Q: How can a binder cover exposed aromatic and aliphatic side chains while accommodating the charged groups around them? That is the problem at this site on ribosomal RNA large subunit methyltransferase H from Mageeibacillus indolicus.

The target is: MKISLVCVGKLKEPWLKAAVEMYAKRISKFAEVEIVETNDFKDTLPLELILQKEAEEVLKRLPSSAFAVLCDLQGHEYDSLNLAQKMQSWMEMSGAHLYFLIGGSNGVSEILRKKAAVKLKLSALTFPHQLTRVILLEQIYRSFKIQNGESYHK

The starting minibinder, 86 residues long, is: MSDEELEEFIKKIERFLSAMEDILFLFERTDDEEYAEFLFKQMEENYEEFEEYVKEYPFLKHYAEEEIKEINELAEKMRRLYAERQ

This is the structural model for those sequences.
């Protein structure tokens, strides 16, 4: 099983890079993990052009037949247990390679929404965009732990 | 001192504040004890770096008094919450 995160933009904060690395290492016990960072574009361009260019960069990094889950504020929101079950289902439906797509700080294009097999809203709560990766990785890890009958601390 | 130096100072303080806010957001929402411990250590490292930075620019700190106050309050809040997890 391989999981690829295709993310628009680079993380700048070392603590956040370390948090991402922590969860990627934990997940690596269950699946091969790849995190791909694609170019973002500056706010000096019109929004529609930014979103189009960012979508084109993402699409270069995945096969046309990829099973992709897009992190999308217009997507479906699940509670924690249901999300873990859905993630297990997506891993099975993807065959050997599941993709997660994360847009930039300006949002996602309709191009990506149409390409994705699933649109996922990670949380109803507003949070800074740069946290999306680590929150997603945390949920992926939780899904593997639930699948293997492991419990989390409280 | 130049306007450029002041702008850089304010931006840096805002970056420390943003990091503190983001770390606390993740900390308050996790039930993973090892991750909470990691986040607490990251908060303390961010705070130590912040303190060191402010010491380099003693004449500039009053231009960001509210932000500095909030960074201190968030650190104290997270230390209290961390102690409560123990």
């Amino acid at each position: 099983m391989k999981i690829s995160l295709v993310c628009v933009g680079k993380l700048k904060e070392p603590w956040l890079k370390a948090a991402v690395e922590m969860y990627a290492k934990r997940i690596s016990k269950f699946a091969e993990v790849e995190i791909v960072e694609t170019n973002d574009f500056k706010d000096t361009l019109p929004l529609e052009l930014i979103l189009q260019k960012e979508a084109e960069e993402v699409l270069k990094r995945l096969p046309s037949s990829a099973f992709a889950v897009l992190c999308d504020l217009q997507g479906h929101e699940y509670d924690s247990l249901n999300l873990a079950q859905k993630m297990q289902s997506w891993m099975e439906m993807s065959g050997a390679h599941l993709y997660f797509l994360i847009g930039g700080s300006n949002g996602v294009s309709e191009i990506l929404r149409k390409k994705a097999a699933v649109k996922l809203k990670l949380s109803a709560l507003t949070f800074p965009h740069q946290l999306t990766r680590v929150i997603l990785l945390e949920q992926i890890y939780r899904s593997f732990k639930i699948q293997n009958g492991e419990s989390y601390h409280k | 001192m130049s306007d450029e130096e002041l702008e850089e100072f304010i931006k840096k303080i805002e970056r420390f504040l943003s990091a503190m806010e983001d770390i606390l957001f993740l900390f308050e929402r996790t039930d993973d004890e090892e991750y909470a411990e990691f986040l607490f250590k990251q908060m303390e490292e961010n705070y130590e770096e912040f303190e060191e930075y402010v010491k380099e620019y003693p004449f500039l700190k009053h231009y960001a008094e509210e932000e500095i106050k909030e960074i201190n309050e968030l650190a104290e809040k997270m230390r209290r919450l961390y102690a409560e997890r123990q």

A: Its first two helices lie against the target's nonpolar Trp15, Met22, Leu131 and their neighbours, while the connecting loop meets target Arg26, Glu138 and Arg142. Every structure and outcome here is a computed view of the interface, with no laboratory measurement behind it.

Q: Each candidate carries mutations in the binder and is compared with the current lead, initially the starting design. Is complex formation predicted to be favoured or disfavoured by E34Q+Q42E?

A: Strongly disfavoured. In the lead's second helix, Glu34 touches target Met22 and forms a salt bridge with target Arg26, while Gln42 rests on target Trp15. Removing one charge and placing another beside an aromatic ring could both be costly, but the candidate cannot be positioned reliably, so the cause is uncertain.

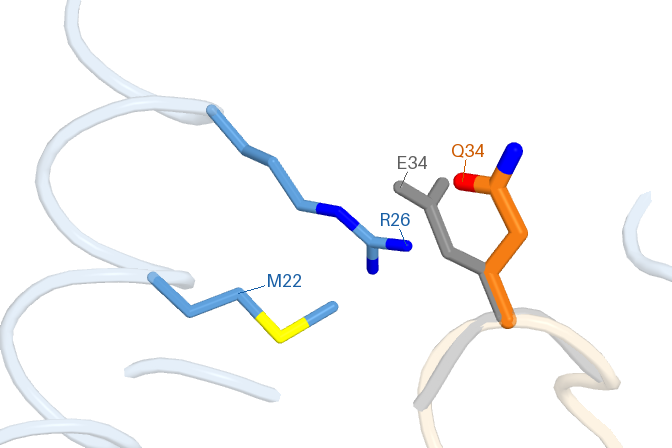
E34Q laid onto the earlier design's pose near target Met22 and Arg26, with the old side chain gray, the new one orange and target residues blue. Dashes in these pictures mark polar contacts in a single prediction; a bond that most other predictions lack is treated as absent in the text.

Q: Does Y35F help or hurt predicted binding?

A: It helps, and becomes the current lead. Tyr35, in the second helix, lies against target Met22 and Tyr23. Phenylalanine keeps both contacts and adds target Ala19 and Val134, although binder Leu26 loses touch with the latter. Without its hydroxyl, the ring probably settles more easily into these nonpolar surroundings.

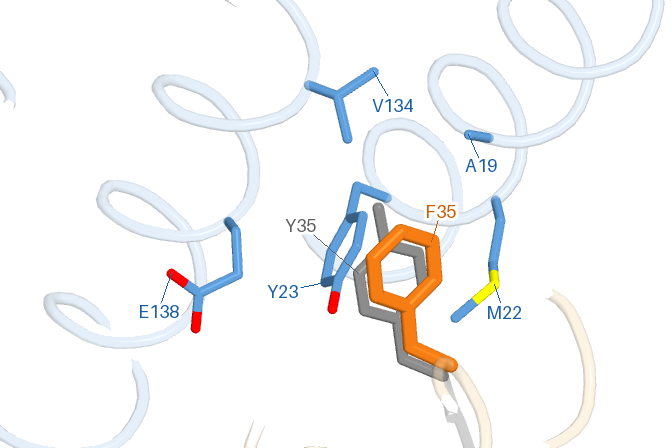
Y35F with target Ala19, Met22, Tyr23, Val134 and Glu138.

Q: Is E45K expected to let the binder engage the target more strongly?

A: No, about as strongly. Neither side chain at this second-helix position keeps in contact with the target, which probably explains why reversing the charge matters little.

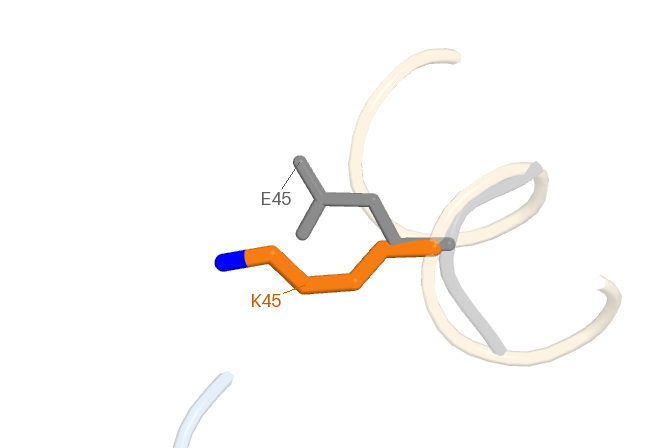
E45K, with no target residue near enough to draw.

Q: Tell me what D22N+L26I does to predicted affinity.

A: It lowers it sharply. In the first helix, Asn22 gains target Pro128 but loses the hydrogen bond that Asp22 makes to target Gln130. Ile26 still touches target Trp15 and Leu131, but trades target Ile135 for Val134. The lost bond or isoleucine's branching near the backbone could be responsible.

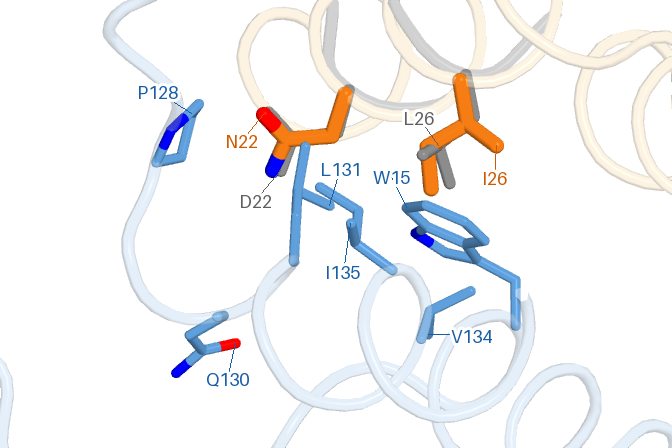
D22N+L26I with target Trp15, Pro128, Gln130, Leu131, Val134 and Ile135.

Q: Is the modelled complex favoured or disfavoured by D31E+E33Y?

A: Neither, so the lead stays. In the loop, Glu31 preserves the salt bridge to target Arg142, reaches target His153 and escapes the like charge of target Glu138. However, binder Asp32 now approaches that same glutamate, so the repulsion may simply move. Tyr33, replacing a residue without steady contacts, only grazes target Lys154.

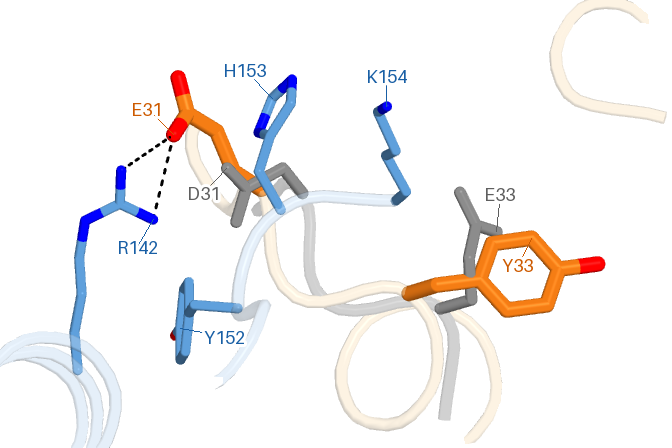
D31E+E33Y with target Arg142, Tyr152, His153 and Lys154.

Q: Does A19N+D22S help or hurt in the predictions?

A: It helps, and both mutations join Y35F in the current lead. In the first helix, Ala19 hardly reaches target Trp15, whereas Asn19 hydrogen-bonds to both it and target Glu13. Ser22 retains aspartate's packing and its bond to target Gln130, without holding a charge against target Trp15 and Leu131. Binder Arg29 also meets target Leu125. Either mutation could supply the gain.

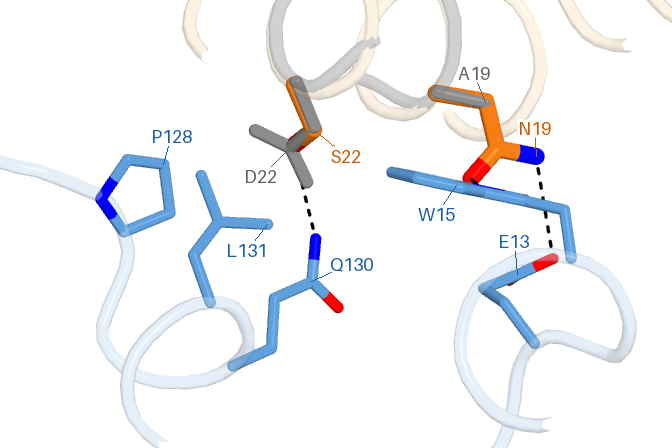
A19N+D22S with target Glu13, Trp15, Pro128, Gln130 and Leu131.

Q: Will P58G+E66K make the modelled binder engage more strongly?

A: No, about as strongly. Both positions belong to the third helix and have no lasting target contact before or after, so the added flexibility and reversed charge apparently go unnoticed at the interface.

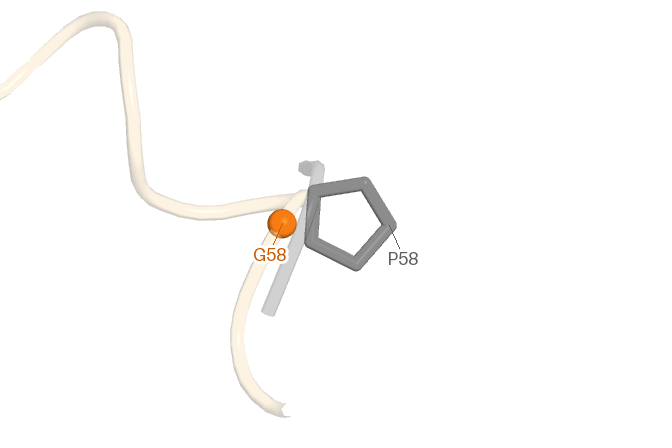
P58G, with no target residue close enough to show.

Q: Tell me what E34L does to computed affinity.

A: It leaves it essentially unchanged. Binder residue 34 gives up its contact with target Met22 and its salt bridge to target Arg26, lying against that arginine instead. The bridge therefore seems replaceable, perhaps because nonpolar contact with arginine's long side chain compensates.

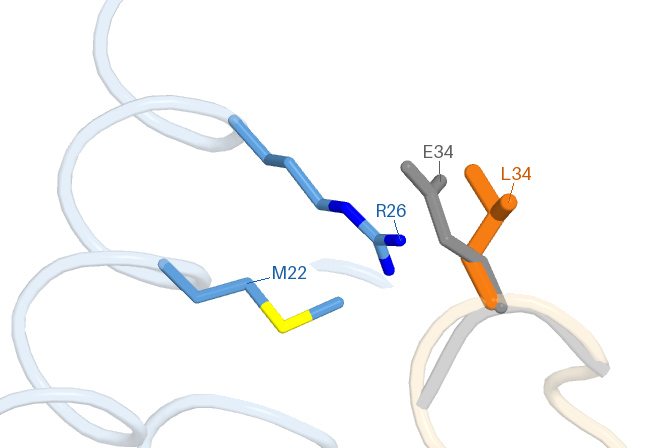
E34L with target Met22 and Arg26.

Q: Is complex formation predicted to be favoured or disfavoured by S22W+F35Y?

A: Neither. Trp22 loses serine's hydrogen bond to target Gln130 but spreads onto target Leu16 and Pro128. Tyr35 exchanges target Ala19 and Val134 for Glu138. Since tyrosine is the poorer choice in the earlier direct comparison, tryptophan's wider packing may be offsetting it. Neither mutation is kept.

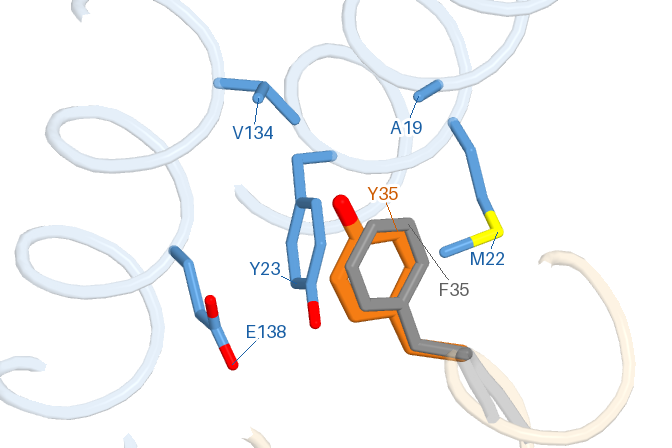
F35Y with target Ala19, Met22, Tyr23, Val134 and Glu138.

Q: Does D32E+Q42L help or hurt the modelled interaction?

A: It hurts badly. In the loop, Glu32 retains aspartate's hydrogen bond to target Tyr23 and salt bridge to target Arg26, and Leu42 lies on target Trp15 as glutamine does. These unchanged partners offer no explanation for the drop.

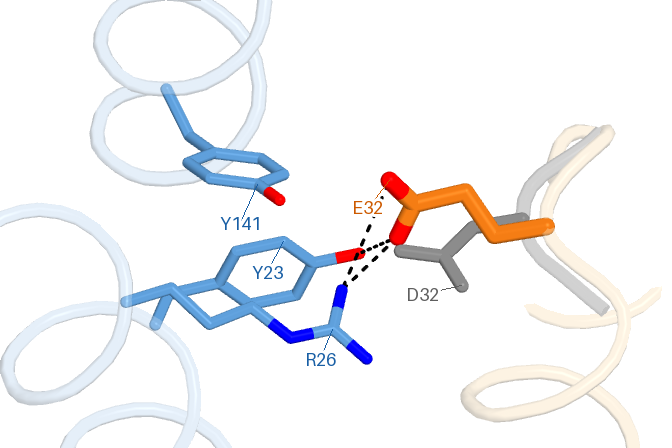
D32E with target Tyr23, Arg26 and Tyr141.

Q: Is I23V+F38M expected to let the binder engage more strongly?

A: No, less strongly. Val23, in the first helix, still touches target Trp15 despite being smaller. In the second helix, Phe38 covers target Ala18, Ala19 and Met22, while Met38 reaches only the alanines. A flat ring may cover this patch better than a flexible chain, although the valine could also contribute to the loss.

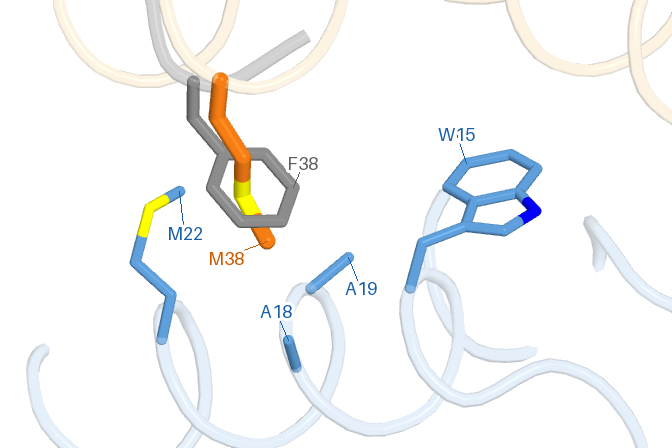
F38M with target Trp15, Ala18, Ala19 and Met22.

Q: Tell me what N19F+F35N does to predicted affinity.

A: It lowers it greatly, and no dependable pose emerges. Phe19 cannot make asparagine's side-chain hydrogen bonds to target Glu13 and Trp15, while Asn35 replaces a ring that packs against four target residues with a small polar group. Both plausibly mismatch their surroundings.

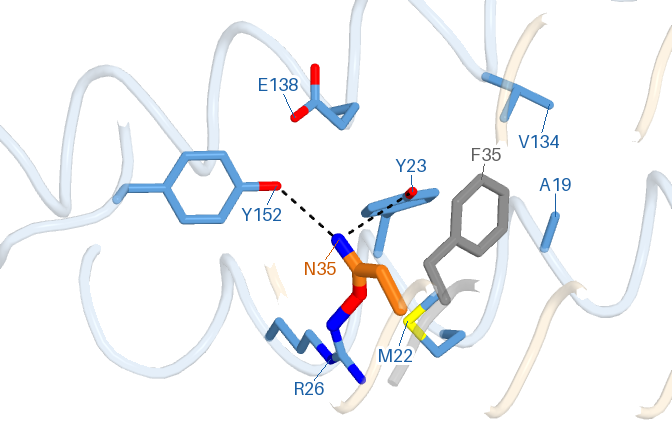
F35N with target Ala19, Met22, Tyr23, Arg26, Val134 and Tyr152.

Q: Is the computed complex favoured or disfavoured by I23M+Q42S?

A: Favoured, and the current lead takes on both mutations. Met23 touches target Trp15 as isoleucine does, Ser42 only brushes the ring that glutamine rests on, and binder Asn19 now packs against it too. A flexible methionine and a smaller neighbour may let the binder fit around this tryptophan better, though their contributions cannot be separated.

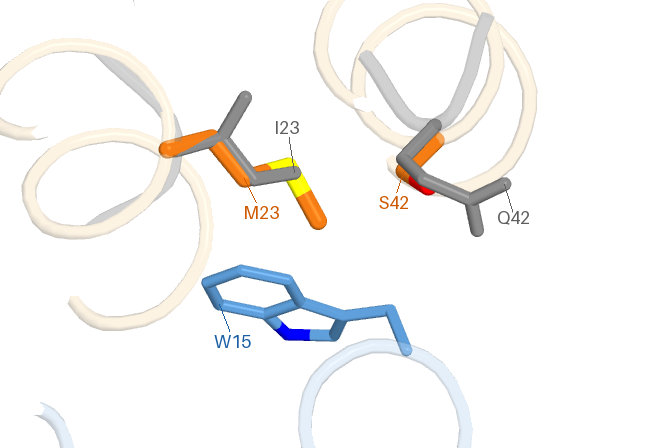
I23M+Q42S with target Trp15.

Q: Does F35N alone help or hurt predicted binding?

A: It hurts. Asn35 hydrogen-bonds to target Tyr23, Arg26 and Tyr152 but gives up target Ala19, Met22 and Val134. Binder Asp32 also loses its bond to target Tyr23, and binder Phe38 and Leu39 come off target Trp15. The new hydrogen bonds apparently cannot repay the lost nonpolar packing.

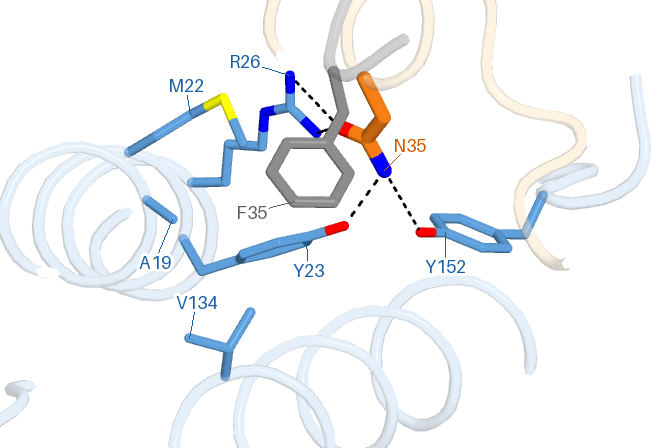
F35N with target Ala19, Met22, Tyr23, Arg26, Val134 and Tyr152.

Q: Will D32G+F38L let the modelled binder engage more strongly?

A: No, less strongly. Gly32 loses aspartate's links to target Tyr23 and Arg26, and neighbouring Asp31 loses its salt bridge to target Arg142. Leu38 touches only target Ala18, where phenylalanine also reaches target Trp15, Ala19 and Met22. A looser loop, thinner packing or both could account for the decline.

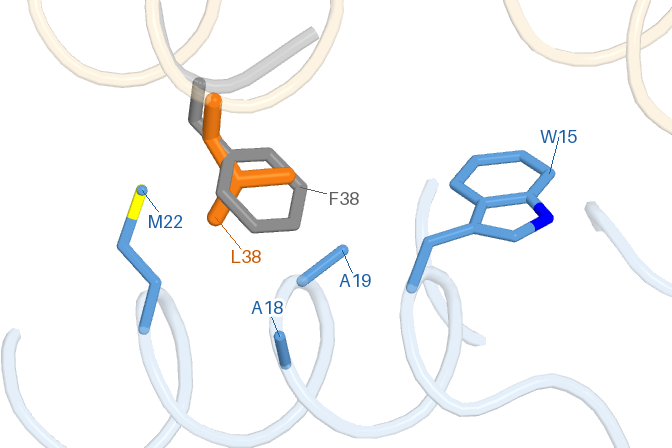
F38L with target Trp15, Ala18, Ala19 and Met22.

Q: Tell me what D31E+D32F does to computed affinity.

A: It leaves it about the same, so the lead stands. Glu31 keeps the bridge to target Arg142 and avoids target Glu138. Phe32 gives up aspartate's hydrogen bond and salt bridge but lies against target Tyr23, Glu138, Tyr141, Arg142 and Tyr152. Broad aromatic packing may substitute for polar interactions here.

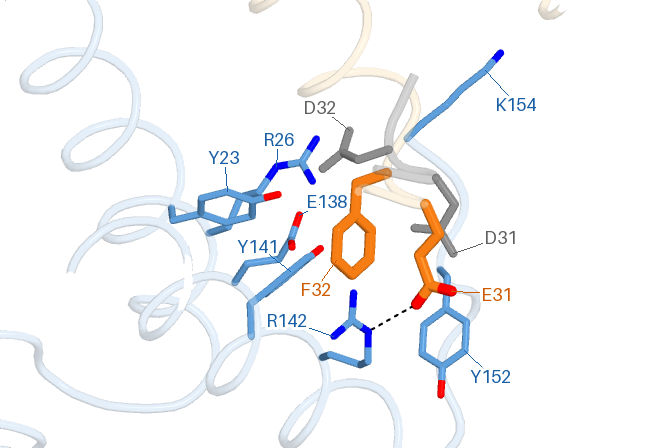
D31E+D32F with target Tyr23, Arg26, Glu138, Tyr141, Arg142 and Tyr152.

Q: Is complex formation predicted to be favoured or disfavoured by N19H+L39M?

A: Heavily disfavoured. His19 keeps the hydrogen bond to target Glu13 but loses both bonding and packing with target Trp15. Met39, in the second helix, touches that tryptophan just as leucine does. The contacts point toward position 19, where a ring may fit less well than an amide, but the methionine cannot be excluded.

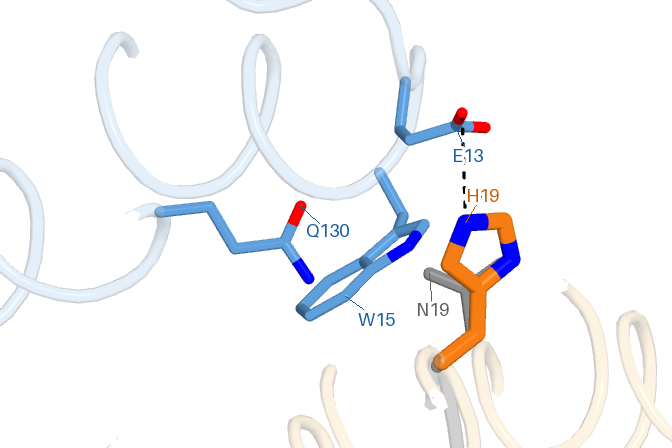
N19H with target Glu13, Trp15 and Gln130.

Q: Does F25Y+L39V help or hurt in the predictions?

A: Neither. In the first helix, Tyr25 stays on target Phe127 and Leu131, swaps target Leu125 for Ile135 and hydrogen-bonds to target Ser123. The shorter Val39 loses steady contact with target Trp15, while binder Ser42 now packs on it. Gains and losses may balance.

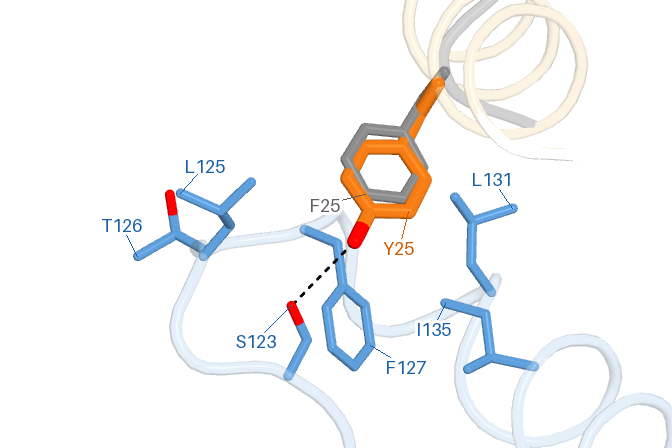
F25Y with target Ser123, Leu125, Phe127, Leu131 and Ile135.

Q: Which design comes out best overall?

A: The lead carrying A19N+D22S+I23M+Y35F+Q42S. Its interface is modelled with confidence, and it is predicted to bind far better than the starting design.

Its sequence is: MSDEELEEFIKKIERFLSNMESMLFLFERTDDEEFAEFLFKSMEENYEEFEEYVKEYPFLKHYAEEEIKEINELAEKMRRLYAERQ

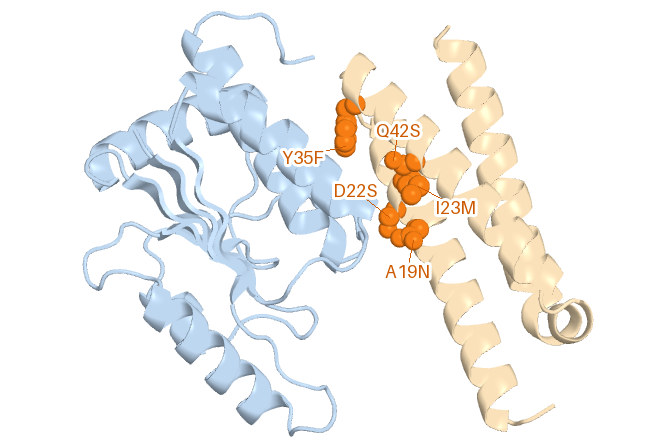
The whole final complex, with the target pale blue, the binder pale orange and the side chains that differ from the start as orange spheres.

Q: What does this target want from a binder?

A: The predictions favour nonpolar packing edged with well-placed polar groups. Binder Phe35 and Phe38 cover the patch around target Ala19 and Met22, binder Met23, Leu26 and Leu39 gather around target Trp15, and an aromatic ring at binder position 25 meets target Phe127 and Leu131. At the edge, they favour binder Asn19 bonding to target Glu13 and Trp15, with serines at binder positions 22 and 42. In the binder's loop, an acid at 31 pairs with target Arg142, and position 32 accepts aspartate or, alongside Glu31, phenylalanine. Binder positions 34, 45, 58 and 66 appear tolerant.

The clearest thing to avoid is added polarity at binder position 35, where phenylalanine outperforms both tyrosine and asparagine. The predictions also caution against rings at 19, non-aromatic residues at 38, isoleucine at 26, glycine or glutamate at 32, and glutamate or leucine at 42, though each of these appears only alongside a second mutation that may share the blame.